# Mutating a minibinder against a glutaredoxin

The target is a glutaredoxin from Saprolegniaceae: MSVYQRIQREIDTHTVMLYIKGTREAPEAGFSSQVVAVFRTLDVDFGVANLLECAELRQAIKDFSNWPTIPQIFIRGKFLGGSDTLLEMYKSGELERILGLSP

The starting design is a 94-residue minibinder: MSDEEALEIIRERLRERLQKLVEEAFEKYKEYARSGDRPISPQDLLDDPLQEVANAALREARRRGVRDPEEFRRILFTGIMDAEDEFFEMVEEL

Predicted complex (target, then binder):
Amino acid sequence: MSVYQRIQREIDTHTVMLYIKGTREAPEAGFSSQVVAVFRTLDVDFGVANLLECAELRQAIKDFSNWPTIPQIFIRGKFLGGSDTLLEMYKSGELERILGLSP
Amino acid sequence: MSDEEALEIIRERLRERLQKLVEEAFEKYKEYARSGDRPISPQDLLDDPLQEVANAALREARRRGVRDPEEFRRILFTGIMDAEDEFFEMVEEL
Repeated sequence: MSVYQRIQREIDTHTVMLYIKGTREAPEAGFSSQVVAVFRTLDVDFGVANLLECAELRQAIKDFSNWPTIPQIFIRGKFLGGSDTLLEMYKSGELERILGLSP
Repeated sequence: MSDEEALEIIRERLRERLQKLVEEAFEKYKEYARSGDRPISPQDLLDDPLQEVANAALREARRRGVRDPEEFRRILFTGIMDAEDEFFEMVEEL
């Protein structure tokens, strides 16, 4: 299985899929922990790929999404954005709307 | 202001910020190399600063009303990937 096939499977099998530095339980402080905190606050299930564990995945996710930085967030198989986009959508209420959590 | 005008300003500011970022990261890398505090990955010096630059560029595109996200993403991707390549070339020459 190629790394791109792995990414496609991961984003197709998790409603929310996060590509971050660190684990679900111990995200690296900074941008990765901010991303995890948003989804924990919303009480939403999410998958995590720890980019510190796989250099090939770290490079591949940038090419796959055509976005050059990490962390990266995918929702329902689509690239949402990085940390800034996520936080803006969270503050505006749009994130809850696309996740189906608010009226 | 047209998207073309806004994106040109963003491209120029991005280039300047990335040039400074690469220079600062390289100076920090030389400090670590000199002190013997390896093994810091050279890439670890870039991740957070690059994210900050990307965030600033994204916010500026929003403020200027850029409507073509494809061209903005191409500018950002090319700019950041070129900056990473430059940094690693500098590290290799050290």

The binder meets the site with two helices. Helix 2 runs past target R58, K21, F31, T69 and D84, while helix 3 covers the target loop containing N66, W67 and P68. All structures and outcomes here are computed, and none has been measured in the laboratory.

Each variant is made from, and compared with, the best design so far, called the template. Mutations always refer to the binder.

## D48W + R62T + F77M + I80W

In the starting design, D48 rests against target F31, and R62 forms a salt bridge with target D84. F77 and I80 meet target P68, with F77 also covering N66 and W67. The variant is predicted to be very harmful, leaving no reliable binding arrangement. Losing a charge pair while reshaping the loop contacts may be too much, but the mutations cannot be judged separately.

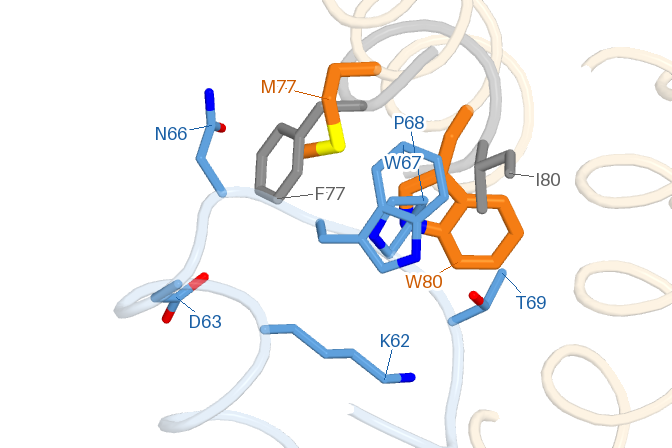
F77M and I80W near target N66, W67 and P68, with old side chains in gray, new ones in orange and target residues in blue. Dashes in these pictures mark polar contacts in a single prediction; the description keeps to bonds found in a majority of the models.

## F72G + R73L + L76D + F77T

All these positions touch target W67, F72 only lightly. R73 also hydrogen-bonds to the backbone of target S65, and L76 and F77 contact target P68. The predicted effect is severely harmful, and the binder cannot be placed with confidence. Stripping aromatic rings from a nonpolar patch and adding a charge probably spoils its fit.

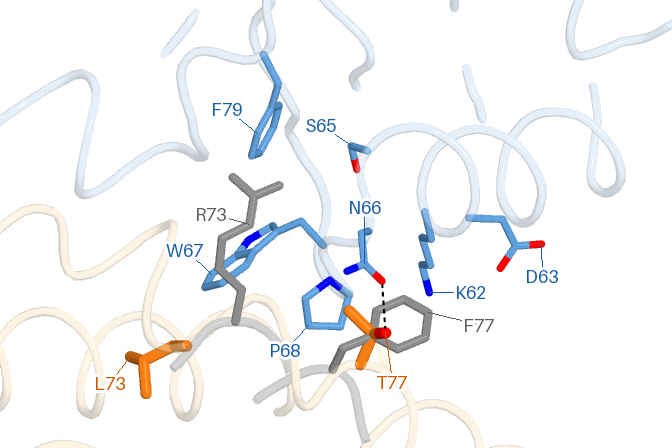
F77T and R73L beside target S65, W67, P68 and F79.

## Q51E

Q51 lies against target F31 and hydrogen-bonds to target T69. Glutamate here is predicted to be very helpful, and the variant becomes the template.

E51 keeps both contacts, reaches target P71, and hydrogen-bonds to the side chain and backbone of target S83. Binder N55 also gains a hydrogen bond to that serine. Glutamate has the reach of glutamine but ends in a charged carboxylate, a strong acceptor that likely suits these hydroxyl and backbone NH donors.

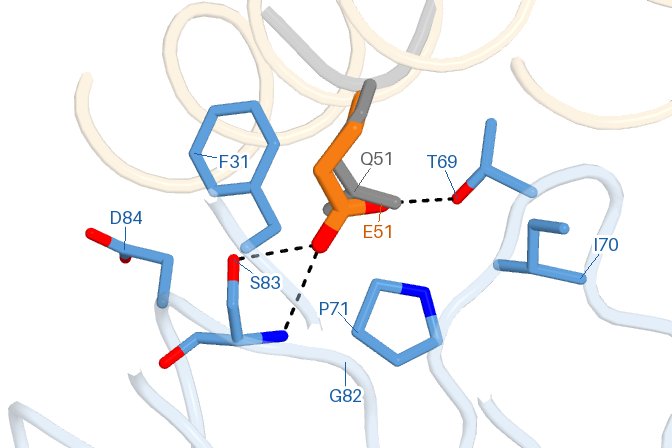
Q51E among target F31, T69, P71 and S83.

## L76F

L76 nestles against target W67 and P68. Although it preserves hydrophobicity, this mutation is predicted to be very harmful. F76 keeps the tryptophan contact but loses the proline, suggesting that a flat, rigid ring fits this space less well than leucine.

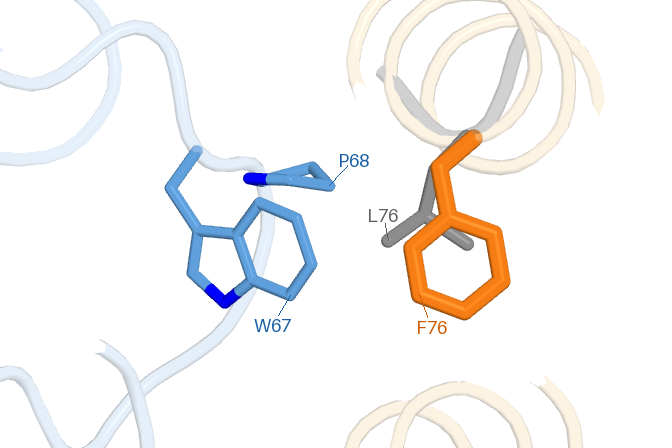
L76F beside target W67 and P68.

## S41I

S41 sits in a binder loop and has no lasting contact with the target. The change is predicted to be harmless but brings no benefit, so the template stays. Isoleucine does not engage the target either, which probably explains the indifference.

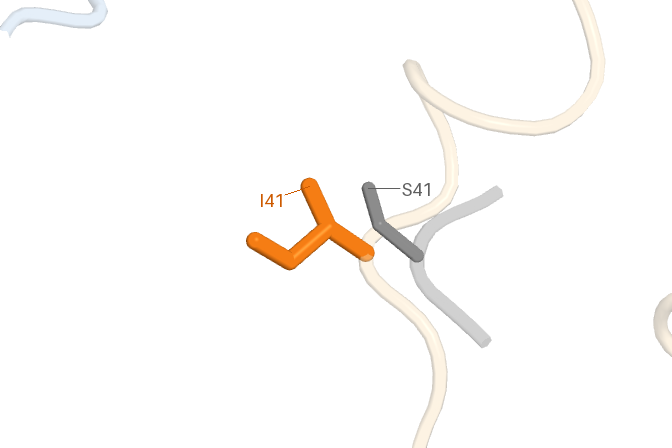
S41I, with no target residue near enough to draw.

## D47Y + L50F + R62Y + R73Y

D47 forms salt bridges with target K21 and R58, and L50 grazes target T69. R62 pairs with target D84, while R73 binds the backbone of target S65. Together the mutations are predicted to be highly harmful, with no dependable complex. Aromatic rings add bulk but cannot replace salt bridges, a plausible cause.

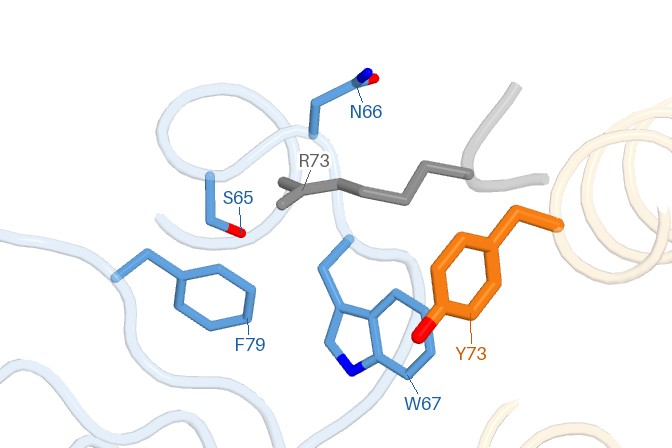
R73Y near target S65, W67 and F79.

## D47I + A54K + L76M + F77V

D47 pairs with target K21 and R58, A54 skims target W67 and T69, and L76 and F77 cover target W67 and P68. This set is predicted to be very harmful, and its docking is uncertain. The lost acid, a long lysine in place of alanine and thinner loop coverage could each contribute.

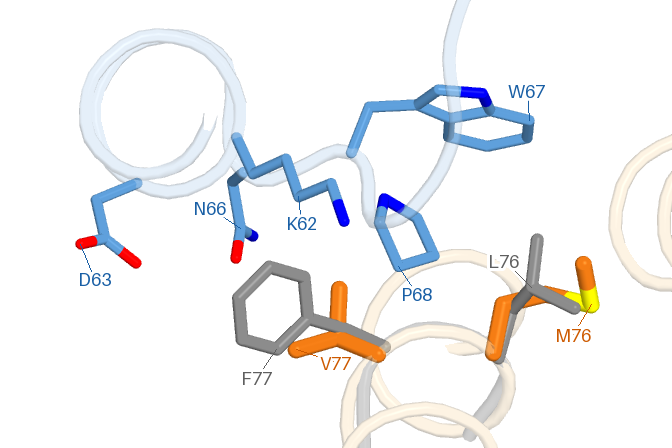
F77V and L76M by target N66, W67 and P68, with the variant overlaid on the template's pose.

## Q43F + E51D + A54I + R62Y

Q43 leans on target R58, E51 bonds to target T69 and S83, A54 lies just within reach of target W67, and R62 pairs with target D84. The prediction is strongly harmful, with no trustworthy placement. Aspartate is one methylene shorter than glutamate and may miss its partners, though the other mutations confound that reading.

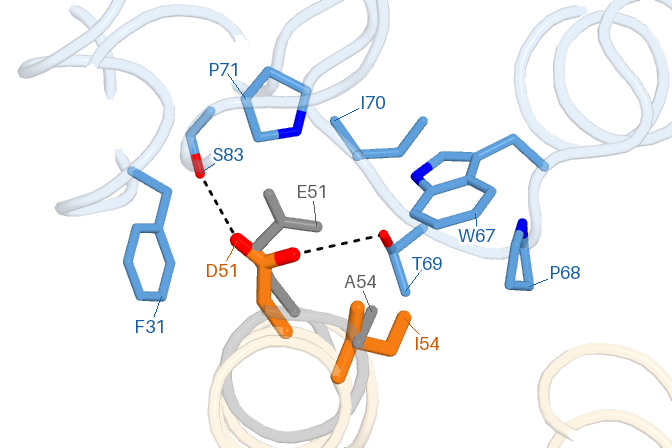
E51D and A54I near target F31, W67, T69 and S83.

## D44E + D48T + E51D + F72Y

In this template D44 pairs with target K21. D48 and E51 touch target F31, E51 holds its hydrogen bonds, and F72 brushes target W67. Modest as they look, these mutations are predicted to be very harmful, and no convincing complex emerges. The shortened acid at position 51 is again a suspect.

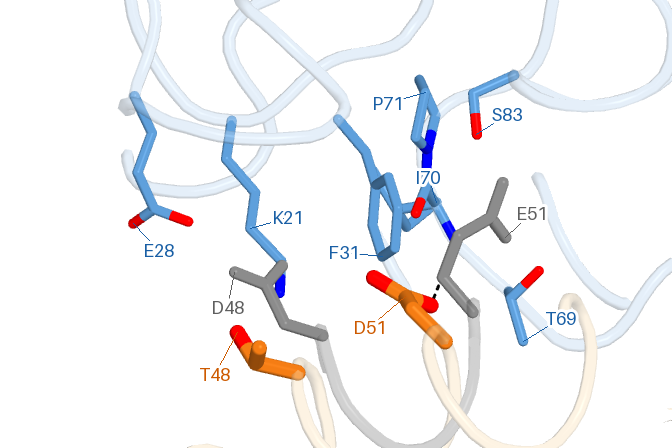
E51D and D48T near target F31, T69 and S83.

## D47E + E52D + R62P + F72Y

D47 bridges target K21 and R58, E52 contacts target F31, R62 pairs with target D84, and F72 is at the edge of target W67. A large harmful effect is predicted, and the binder's position is unresolved. Proline may both remove a salt bridge and distort helix 2, while the swapped acids keep their charge but change their reach.

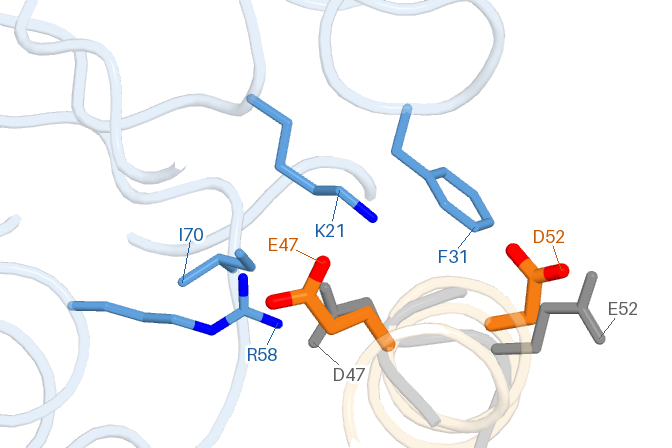
D47E and E52D near target K21, F31 and R58, with the variant overlaid on the template's pose.

## Q43A + L50E + A54V + L58I

Q43 contacts target R58 and L58 contacts target W67, while L50 and A54 only graze target T69. The combination is predicted to be harmless, though no better, and is not carried forward.

V54 sits more fully against target W67 and T69, and I58 keeps the tryptophan contact. However, A43 loosens from target R58, E50 only skims target K62, and binder D44 loses its salt bridge to target K21. Gains and losses may cancel.

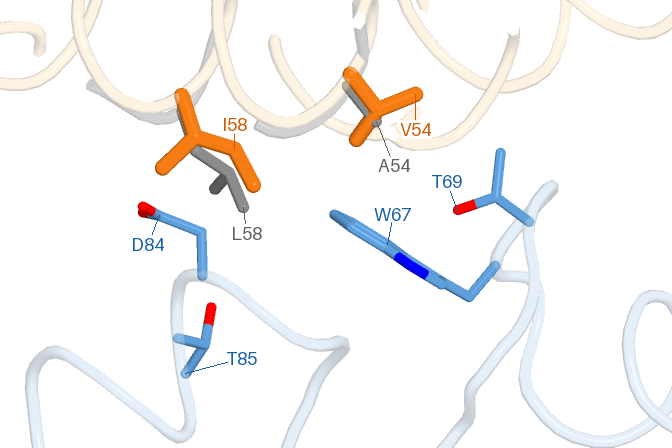
L58I and A54V beside target W67 and T69.

## L50F + R73Q + F77W + I80M

L50 lightly touches target T69. R73 meets target S65, W67 and F79, while F77 and I80 lie on target P68. Predicted binding is essentially unchanged, making this variant harmless, and the template stands.

Q73 hydrogen-bonds to the backbone of target S65 and N66, W77 extends to target K62, and M80 reaches target T69. F50 remains marginal, and the salt bridges from binder D44 and E84 disappear. The loop apparently accepts new side chains that preserve backbone bonding and nonpolar coverage.

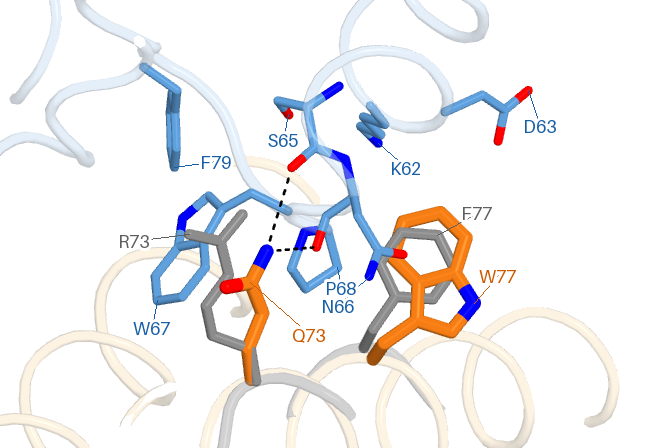
F77W and R73Q along target K62, S65, N66, W67 and P68.

## D47P + E51R + A54P + R59A

D47 pairs with target K21 and R58, E51 bonds to target T69 and S83, A54 sits near target W67, and R59 pairs with target D84. The variant is predicted to be very harmful and has no well-defined binding mode. Prolines probably disrupt helix 2, and arginine cannot stand in for glutamate as an acceptor.

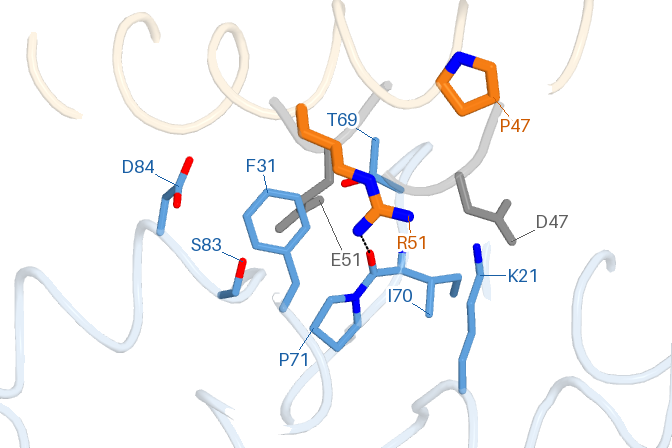
E51R and D47P near target K21, F31, T69 and S83.

## R59P

R59 lies along target D84 and forms a salt bridge with it. This mutation alone is predicted to be severely harmful. P59 makes no persistent target contact, and binder R62 also loses its bridge to target D84. Proline lacks the backbone NH that a helix needs, so the damage likely spreads beyond the missing charge.

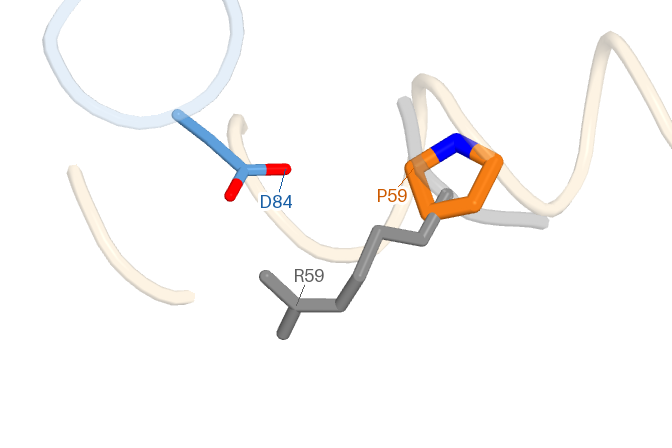
R59P beside target D84.

## S41I + Q43A + L50E + I80V

S41 is clear of the target, Q43 rests on target R58, L50 grazes target T69, and I80 contacts target P68. The set is predicted to be helpful and becomes the new template.

E50 forms a salt bridge with target K62, and binder E84 gains one with target R58, although binder D44 loses target K21. A43 and V80 retain their predecessors' contacts, and I41 still makes none. Better charge pairing is a likely reason, but Q43A and L50E appeared earlier without a net gain, so no single mutation earns the credit.

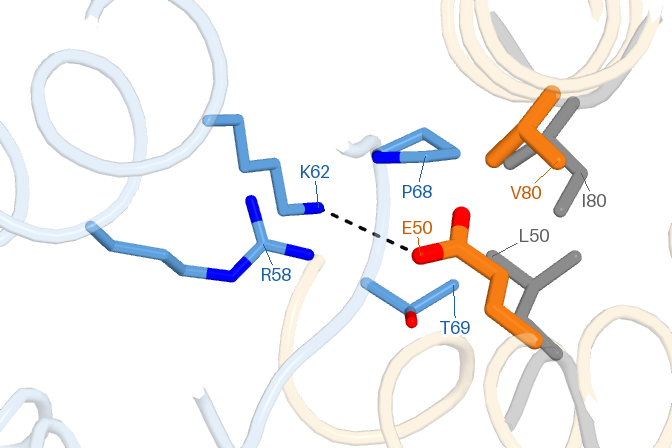
L50E and I80V near target R58, K62, P68 and T69.

## F77T

F77 now spans target K62, N66, W67 and P68. Threonine is predicted to be harmful here. It only brushes target N66 and P68, and binder E50 loses its salt bridge, while binder R73 trades target F79 for N66. Since tryptophan was tolerated in an earlier combination, this position probably needs a broad aromatic surface.

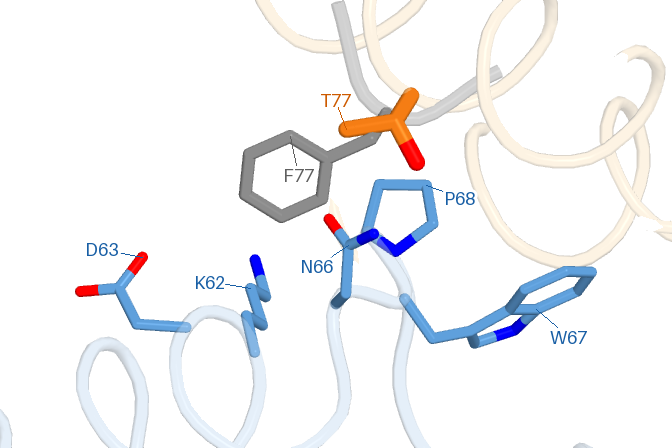
F77T beside target K62, N66, W67 and P68.

## A43S + D44E + E51D + E84K

A43 touches target R58, D44 skims target K21 and L52, E51 bonds to target T69 and S83, and E84 bridges target R58 and K62. The predicted result is very harmful, with no credible docking. K84 would put a positive charge beside basic target residues, and D51 may again fall short.

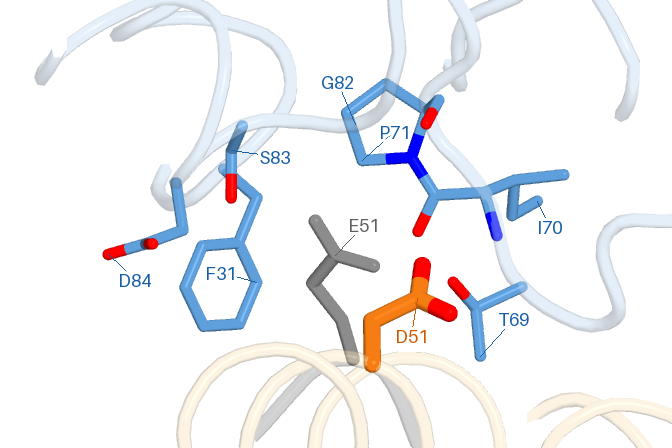
E51D near target F31, T69 and S83, with the variant overlaid on the template's pose.

## D44E + L46A + D47N + E84D

D44 lightly touches target K21, as L46 does target R58. D47 pairs with both of those residues, and E84 with target R58 and K62. These changes are predicted to be highly harmful, leaving the complex uncertain. Neutralizing one acid and shortening another plausibly weakens the charge network.

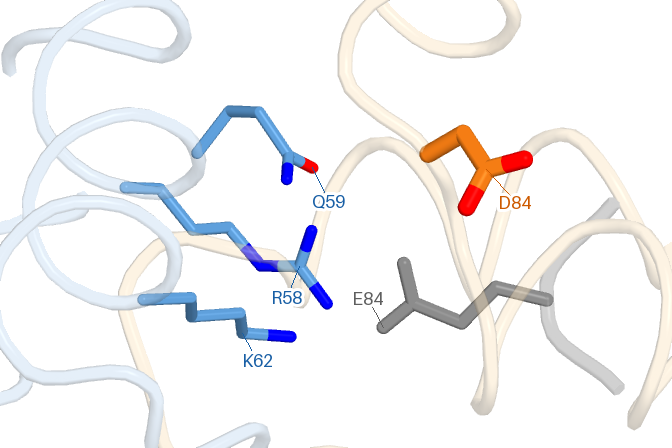
E84D near target R58 and K62, with the variant overlaid on the template's pose.

## D47W + E52T + N55D + E84L

D47 and E84 pair with the target's basic residues, E52 lies on target F31, and N55 contacts target S83 and D84. The variant is predicted to be very harmful, and no reliable placement is found. Nonpolar side chains cannot keep the salt bridges, and D55 may repel target D84.

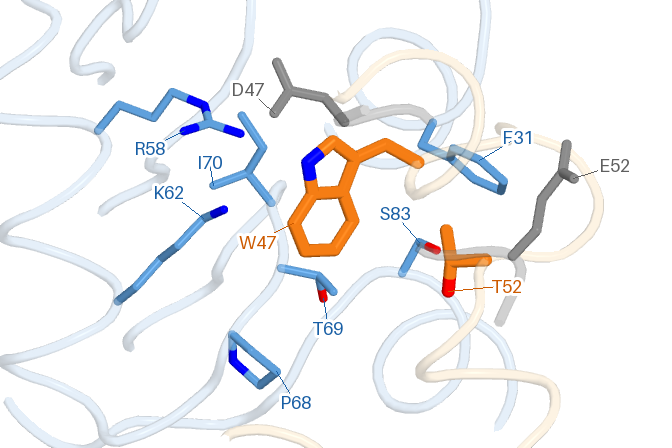
D47W and E52T near target F31, R58 and I70, with the variant overlaid on the template's pose.

## The resulting design

The best design carries S41I + Q43A + L50E + Q51E + I80V. It is predicted to bind far better than the start, through a confidently modelled interface.

Its sequence is: MSDEEALEIIRERLRERLQKLVEEAFEKYKEYARSGDRPIIPADLLDDPEEEVANAALREARRRGVRDPEEFRRILFTGVMDAEDEFFEMVEEL

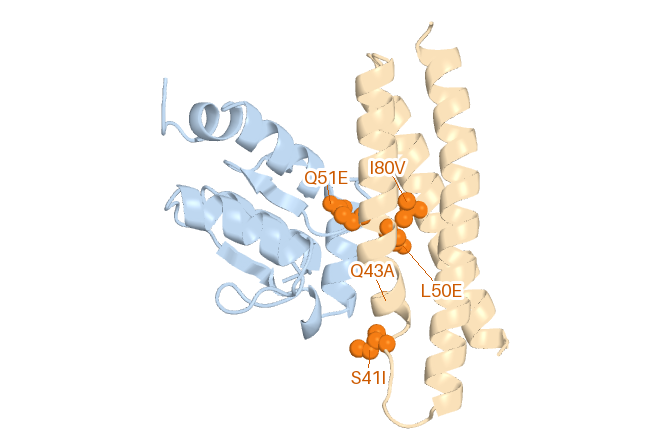
The final complex, with the target in pale blue, the binder in pale orange and side chains that differ from the start as orange spheres.

## What this target wants from a binder

The predictions most clearly favor glutamate at binder position 51, reaching target T69 and S83, with N55 alongside. Every variant with aspartate or arginine there fares badly, though always with other mutations present.

They also favor matched charges: binder D47, E50 and E84 facing target K21, R58 and K62, and binder R59 and R62 facing target D84. Support for most of these pairs comes from combined mutations.

Over target W67 and P68, the modelled preference is for leucine at binder position 76, a large aromatic at 77 and a moderate nonpolar side chain at 80. Position 73 suits a long donor, arginine or glutamine, that reaches the target backbone. Positions 41 and 43 appear more permissive.

The predictions argue against proline within helix 2, phenylalanine at 76, a small side chain at 77, and removing or reversing the charges that pair with target R58 and D84.